Interviewer: How does a nanobody grip a surface where hydrophobic side chains lie among charged groups and exposed backbone? That is the problem at this helix-and-strand site on UPF0102 protein BH708_18805, from Actinomycetota.

The target is: MTTAELGRAGEDLAAEHLVACGWQIIERNLQLSQGELDIVALAHTTLVFVEVKTRRTFVTGVPQAAVTTAKLRRLRRLAGEYLMERSTPHRDVRVDVIGVHAHLDGTFSLEHLEAV

The starting nanobody, numbered sequentially along its chain, is: EVQLVESGGGVVQPGGSLRLSCAASGFTLSDYSMYWYRQAAGIERELIASIYRSGVLIYVDSVKGRFTISRDNSENTMYLQMNSLRAEDTGLYYCAKVLRADVGDPTLSRDDFYWGQGTLVTVSS

Computed backbone of the complex, before any changes:
Amino acid sequence: MTTAELGRAGEDLAAEHLVACGWQIIERNLQLSQGELDIVALAHTTLVFVEVKTRRTFVTGVPQAAVTTAKLRRLRRLAGEYLMERSTPHRDVRVDVIGVHAHLDGTFSLEHLEAV
Amino acid sequence: EVQLVESGGGVVQPGGSLRLSCAASGFTLSDYSMYWYRQAAGIERELIASIYRSGVLIYVDSVKGRFTISRDNSENTMYLQMNSLRAEDTGLYYCAKVLRADVGDPTLSRDDFYWGQGTLVTVSS
Repeated sequence: MTTAELGRAGEDLAAEHLVACGWQIIERNLQLSQGELDIVALAHTTLVFVEVKTRRTFVTGVPQAAVTTAKLRRLRRLAGEYLMERSTPHRDVRVDVIGVHAHLDGTFSLEHLEAV
Repeated sequence: EVQLVESGGGVVQPGGSLRLSCAASGFTLSDYSMYWYRQAAGIERELIASIYRSGVLIYVDSVKGRFTISRDNSENTMYLQMNSLRAEDTGLYYCAKVLRADVGDPTLSRDDFYWGQGTLVTVSS
């Protein structure tokens, strides 16, 4: 599985997980002027901008979904651009990260960090 | 015709175990992500365990370490092994199937899932 194929598989899994949790997917892979938003979703009345990180995990340890301060700033800037251009009803706005980790035995694990 | 039939519910004492089954017909179970939900009286159905098409297993914190989801493709059946049962595990347990394999559709919602009729689990002393 190529890196690109792995990234798509991770995004599909993240979207599927959010739907199973009762969220509504609004956008996927939305290209904006300064970059791309992976998933825009509505969790009840909260509009959530979800970044999906996919990586391979071998024998080394616990998956991480950590996001750098610079990446978080960029995500918040993209969220702001979305809000200026779209009118999706919401009461609150949030940024989340979903980490998807492909294990050596062909299984995956998923970690959802809310309100980063 | 798609059908999901849950079985294996019953009355059990705290600390006991039950194994729930979700027999599927009308589709190949391994081609779809499958879910277990439970519904206590007066509460919305809550997702408790998932076995995704990709092989990912996800559990909510309240059941992690106690419940195990699995599937047997030769029997076209999904299972939920429930150990160390507690009173708060009492409820109606449903299995569910995503309507379509393509989860990229932005109109997909939980209202588009297929649901079984449920099997009742009662944990009482």

Designer: Every structure and binding outcome here is a computed prediction, not a measurement.

Interviewer: The first step is G104S in the binder's CDR3, where glycine grazes target R28. What happens?

Designer: The ranking hardly moves, so glycine stays. Serine also only brushes R28.

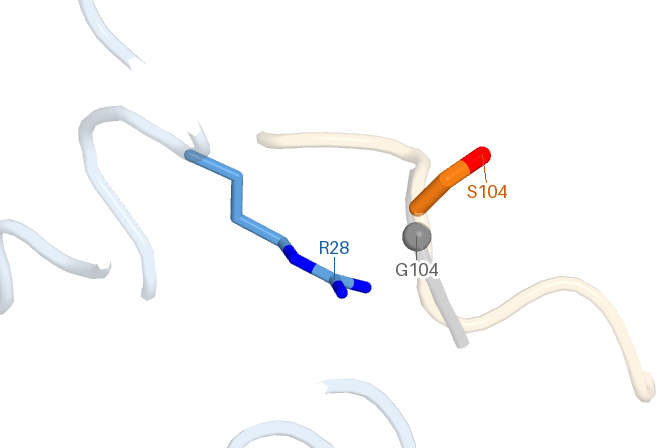
G104S near target R28, with the old side chain gray, the new orange and target residues blue. These views use one predicted model apiece and draw its polar contacts as dashes; the discussion ignores those that don't recur across predictions.

Interviewer: And R110D? This CDR3 arginine lies against target G22 and hydrogen-bonds to the backbone of A20.

Designer: It is predicted to impair binding severely and is dropped. The variant has no reliable placement. A carboxylate may be unwelcome beside backbone carbonyls at the end of the target's helix.

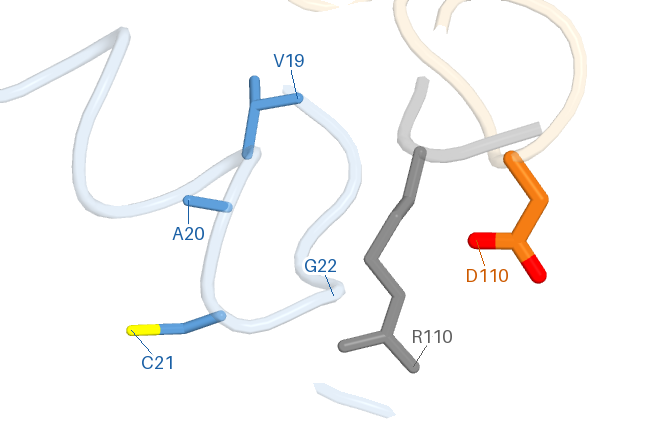
R110D laid onto the earlier pose, near target A20 and G22.

Interviewer: In CDR2, V56 rests on target L13 and F108. What does V56N do?

Designer: It ranks worse, so valine stays. The binding pose becomes uncertain, perhaps because a polar amide suits those hydrophobic neighbours poorly.

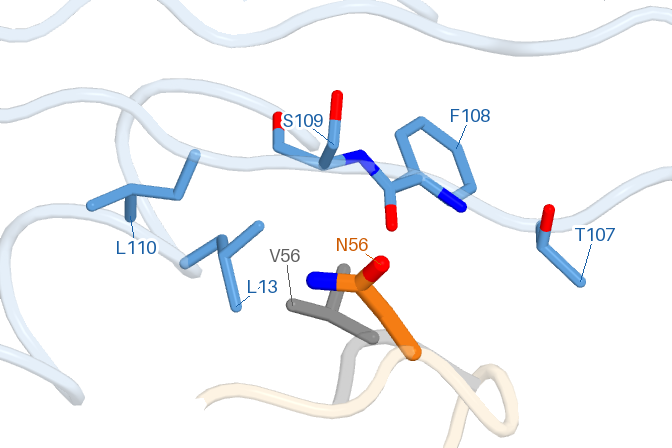
V56N laid onto the earlier pose, near target L13 and F108.

Interviewer: Y52A+R110D pairs that aspartate with removal of a CDR2 ring that contacts target L13, E16 and H17 and hydrogen-bonds to the histidine.

Designer: The pair ranks far worse, lacks a dependable pose and is discarded. R110D alone already does great harm, so alanine's share is unknown.

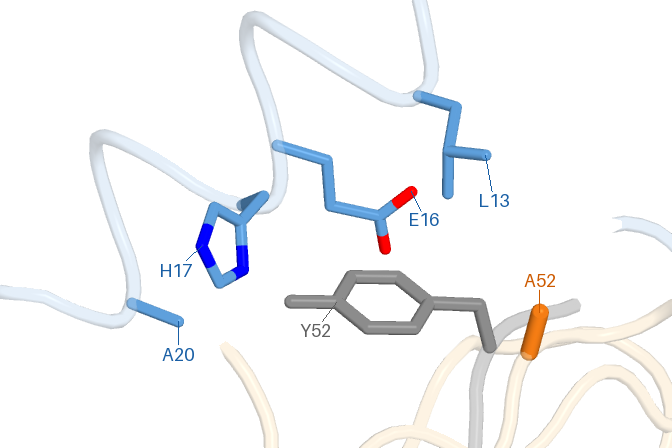
Y52A laid onto the earlier pose, near target L13, E16 and H17.

Interviewer: What about S54P, where the CDR2 serine touches target F108?

Designer: Predicted binding is about the same, and serine remains. Proline makes no lasting target contact, which suggests serine contributes little.

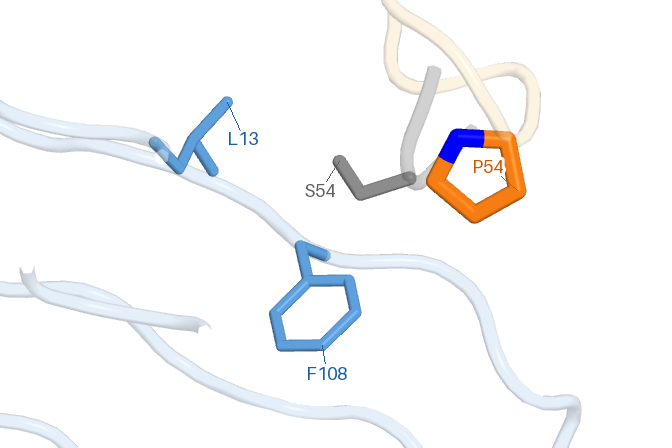
S54P near target L13 and F108.

Interviewer: Y52F+G55A removes the hydroxyl from the tyrosine bonded to target H17 and replaces a CDR2 glycine with no steady contact. The result?

Designer: It ranks about level, leaving the working design unchanged. Phenylalanine keeps target L13 and H17 but loses the hydrogen bond and E16 contact, while alanine stays clear of the target. The ring seems to matter more than its hydroxyl.

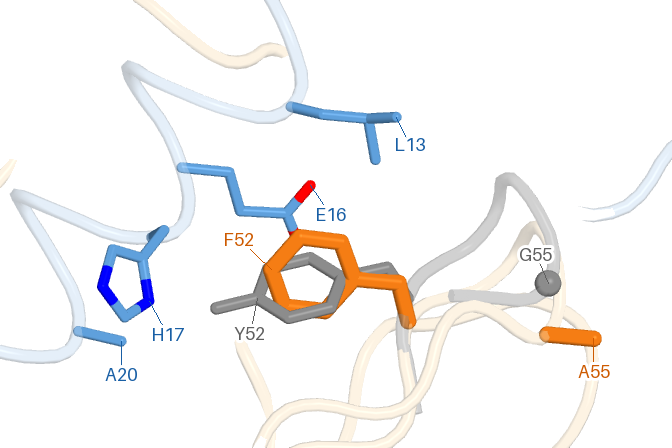
Y52F+G55A near target L13, E16 and H17.

Interviewer: In CDR1, S33 hydrogen-bonds to target E16. How does S33G fare?

Designer: The modelled interaction gets weaker, so serine is retained. No pose is convincing. Losing the hydroxyl, loosening the loop or both could be responsible.

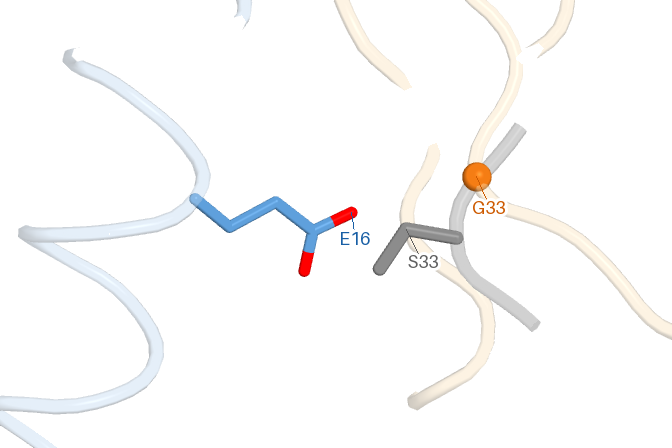
S33G near target E16.

Interviewer: S54L returns to the serine touching target F108. What follows?

Designer: This change is predicted to improve binding and enters the working design. Leucine reaches target L13 as well as F108, probably covering a hydrophobic patch that serine is too small to span.

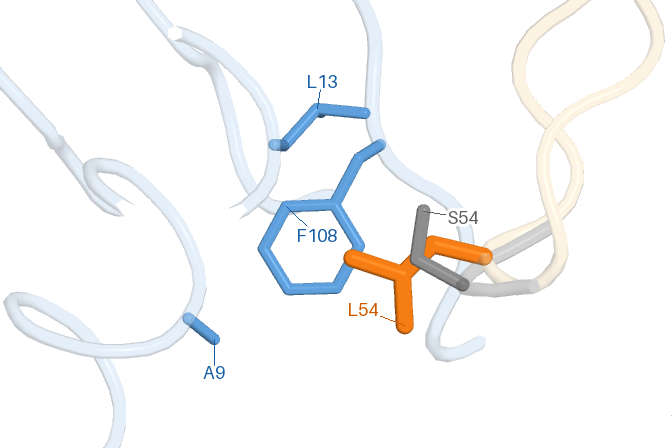
S54L near target A9, L13 and F108.

Interviewer: And Y52R, replacing the ring against target L13, E16 and H17?

Designer: It is predicted to destabilize the complex greatly, so tyrosine stays. Although target E16 offers an opposite charge, no trustworthy pose emerges. A flexible, charged chain apparently cannot substitute for the aromatic ring.

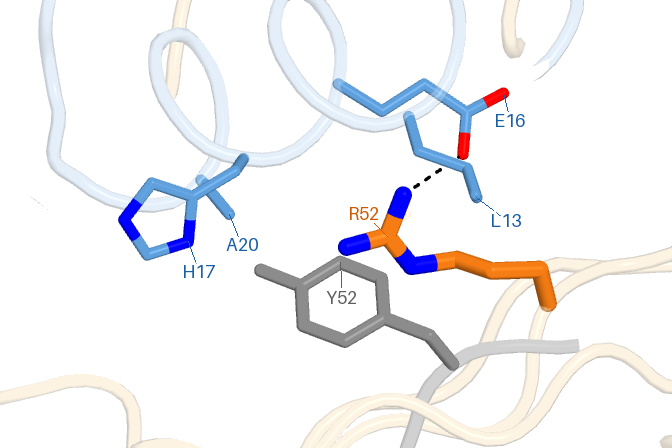
Y52R near target L13, E16 and H17.

Interviewer: Next is V98F+R110L in CDR3. Valine skims target E16, and arginine at this stage simply rests on target G22.

Designer: Together they rank better, and both are carried forward. Phenylalanine lightly touches target E16 and V19, while leucine keeps G22. Elsewhere, binder V103 gains contact with target D12 and a hydrogen bond from its backbone to target R28. Binder L108 forms a backbone-to-backbone hydrogen bond with target I25. The loop may settle better along the target's strand, but neither change can be credited alone.

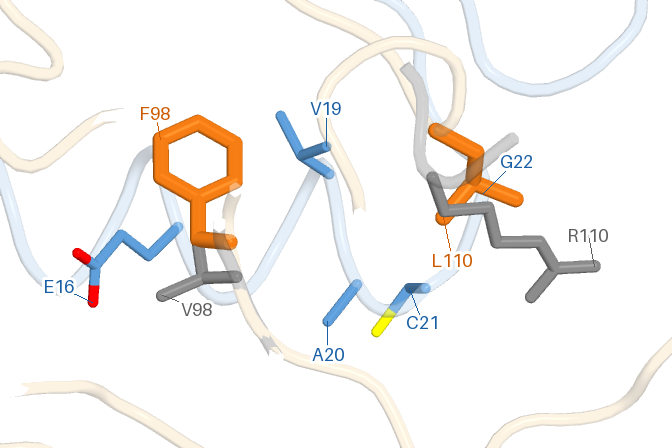
V98F+R110L near target E16, V19 and G22.

Interviewer: What if that new leucine on target G22 becomes glutamate, L110E?

Designer: Predicted binding weakens, and leucine is kept. Glutamate finds no stable contact, and binder L108 loses its packing against target I25. Taken with R110D, this suggests that negative charge fits poorly here.

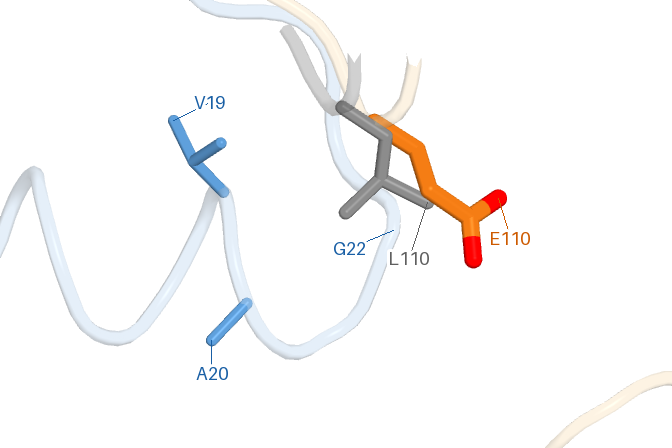
L110E near target V19, A20 and G22.

Interviewer: Consider L108R+S109T in CDR3. Binder L108 holds target I25 through packing and a backbone bond, while binder S109 meets target Q24.

Designer: That step ranks worse and is set aside. Threonine preserves the Q24 contact, but arginine loses the backbone bond and merely brushes target V19, W23, Q24 and I25. Charge on this largely hydrophobic patch is the likelier cause, though the changes are not separated.

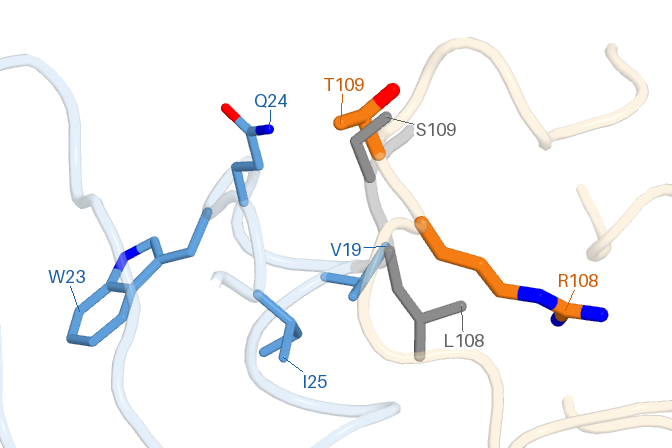
L108R+S109T near target V19, W23, Q24 and I25.

Interviewer: V56G removes the CDR2 side chain lying on target L13 and F108. How does it compare?

Designer: It is predicted to destabilize the complex, so valine remains. Glycine scarcely reaches target T107 and F108, and the binder's framework L47 loses contact with target C21. Valine's nonpolar bulk probably helps seat the loop.

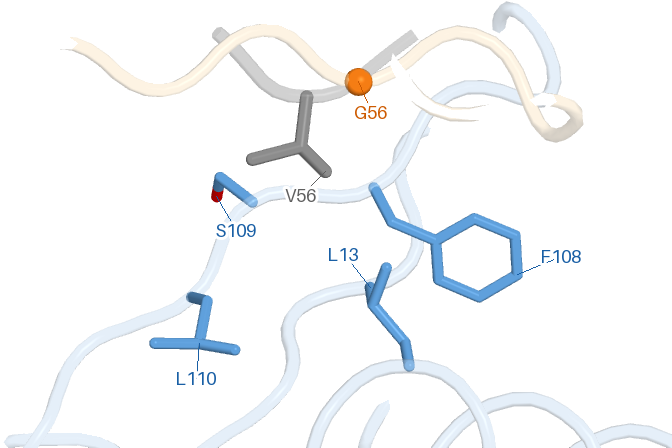
G56 replacing valine (V56G) near target L13 and F108.

Interviewer: Binder L54 shares those partners, target L13 and F108. What does L54P do?

Designer: The modelled interaction gets much weaker, and leucine stays. Proline only grazes target G106. Binder Y52 loses its packing and hydrogen bond with target H17, and binder L47 loses target C21, although binder Y35 gains a hydrogen bond to target E16. Proline is about neutral as a replacement for serine, so the cost here probably reflects giving up leucine's packing, with nearby contacts shifting too.

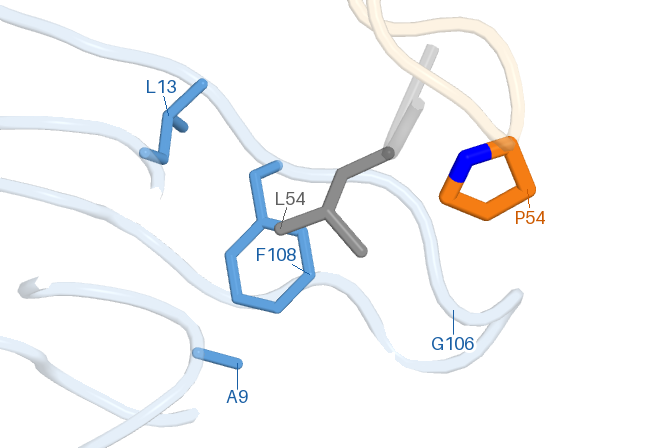
L54P near target L13, G106 and F108.

Interviewer: How about V56T+F113Y? The valine sits on target L13 and F108, and the CDR3 phenylalanine on target V19 and A20.

Designer: The combination is predicted to impair binding and is not adopted. Threonine keeps both contacts and hydrogen-bonds to the backbone of target F108. Tyrosine keeps V19 and bonds to the backbone of A20. However, binder L47 loses packing against target C21, as does binder L108 against target I25. The new bonds may not repay the lost packing and the cost of stripping water from two hydroxyls. Neither change is isolated.

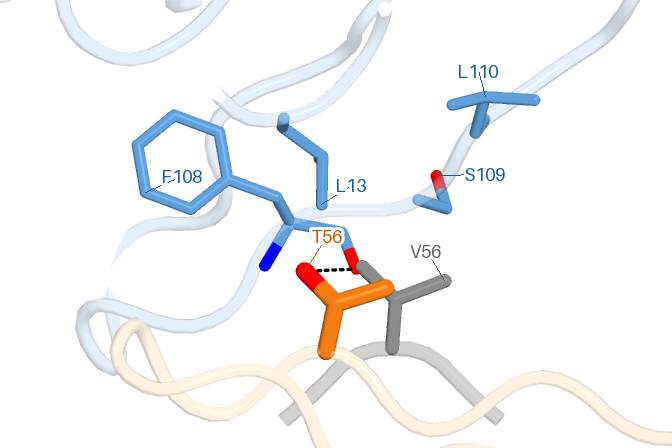
V56T near target L13 and F108.

Interviewer: In CDR3, P106 lightly touches the target from I25 through R28. What comes of P106N?

Designer: It is predicted to stabilize the complex and joins the working design. Asparagine itself only skims target I25. The backbone hydrogen bond to target R28 passes from binder V103 to G104, and binder T107 gains target I26. Binder L108 picks up target V19 as binder F113 lets it go. Releasing proline's constraint plausibly lets its neighbours fit better.

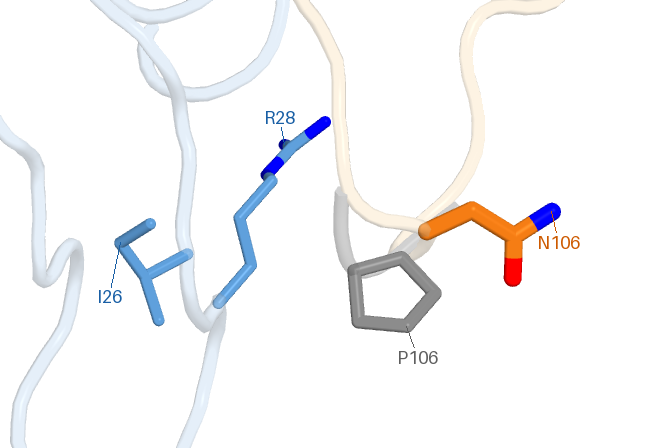
P106N near target I26 and R28.

Interviewer: And L108V? That binder leucine now contacts target V19 and I25, with its backbone bonded to I25.

Designer: It ranks worse, so leucine is retained. Valine keeps both I25 interactions but no longer reaches V19. Binder F98 loses target E16 and V19, and binder T107 trades target I26 for Q24. Binder V103 and L110 gain target A15 and A20, respectively. Leucine's extra length seems useful for bridging the target's helix and strand.

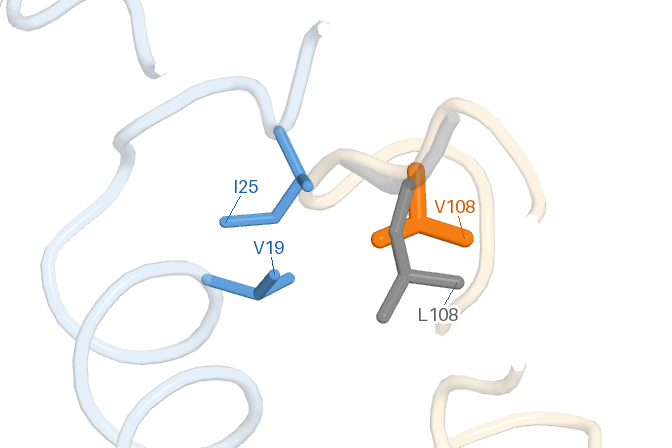
L108V near target V19 and I25.

Interviewer: Which design is best overall?

Designer: The one carrying S54L+V98F+P106N+R110L. It ranks far better than the start, and its interface is confidently predicted.

Its sequence is: EVQLVESGGGVVQPGGSLRLSCAASGFTLSDYSMYWYRQAAGIERELIASIYRLGVLIYVDSVKGRFTISRDNSENTMYLQMNSLRAEDTGLYYCAKFLRADVGDNTLSLDDFYWGQGTLVTVSS

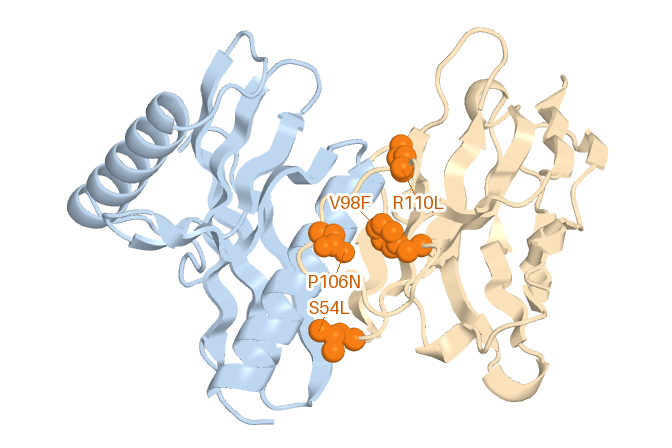
The whole final complex, with the target pale blue, the binder pale orange and side chains that differ from the start as orange spheres.

Interviewer: So what does this target want from a binder?

Designer: The predictions favor hydrophobic cover over target L13, H17 and F108, supplied by an aromatic ring at binder position 52, leucine at 54 and valine at 56. They also favor keeping binder S33 as a hydrogen-bond partner for target E16.

In CDR3, they favor leucine at 108, spanning target V19 and I25 while bonding to the strand's backbone. Phenylalanine at 98 and leucine at 110 are favored as a pair, and asparagine over proline at 106.

They argue against acidic residues at binder position 110, arginine at 52 and probably 108, a shorter side chain at 108, proline in place of leucine at 54, and glycine or asparagine at 56. Extra hydrogen bonds bring no predicted benefit in the step where they come at the expense of packing.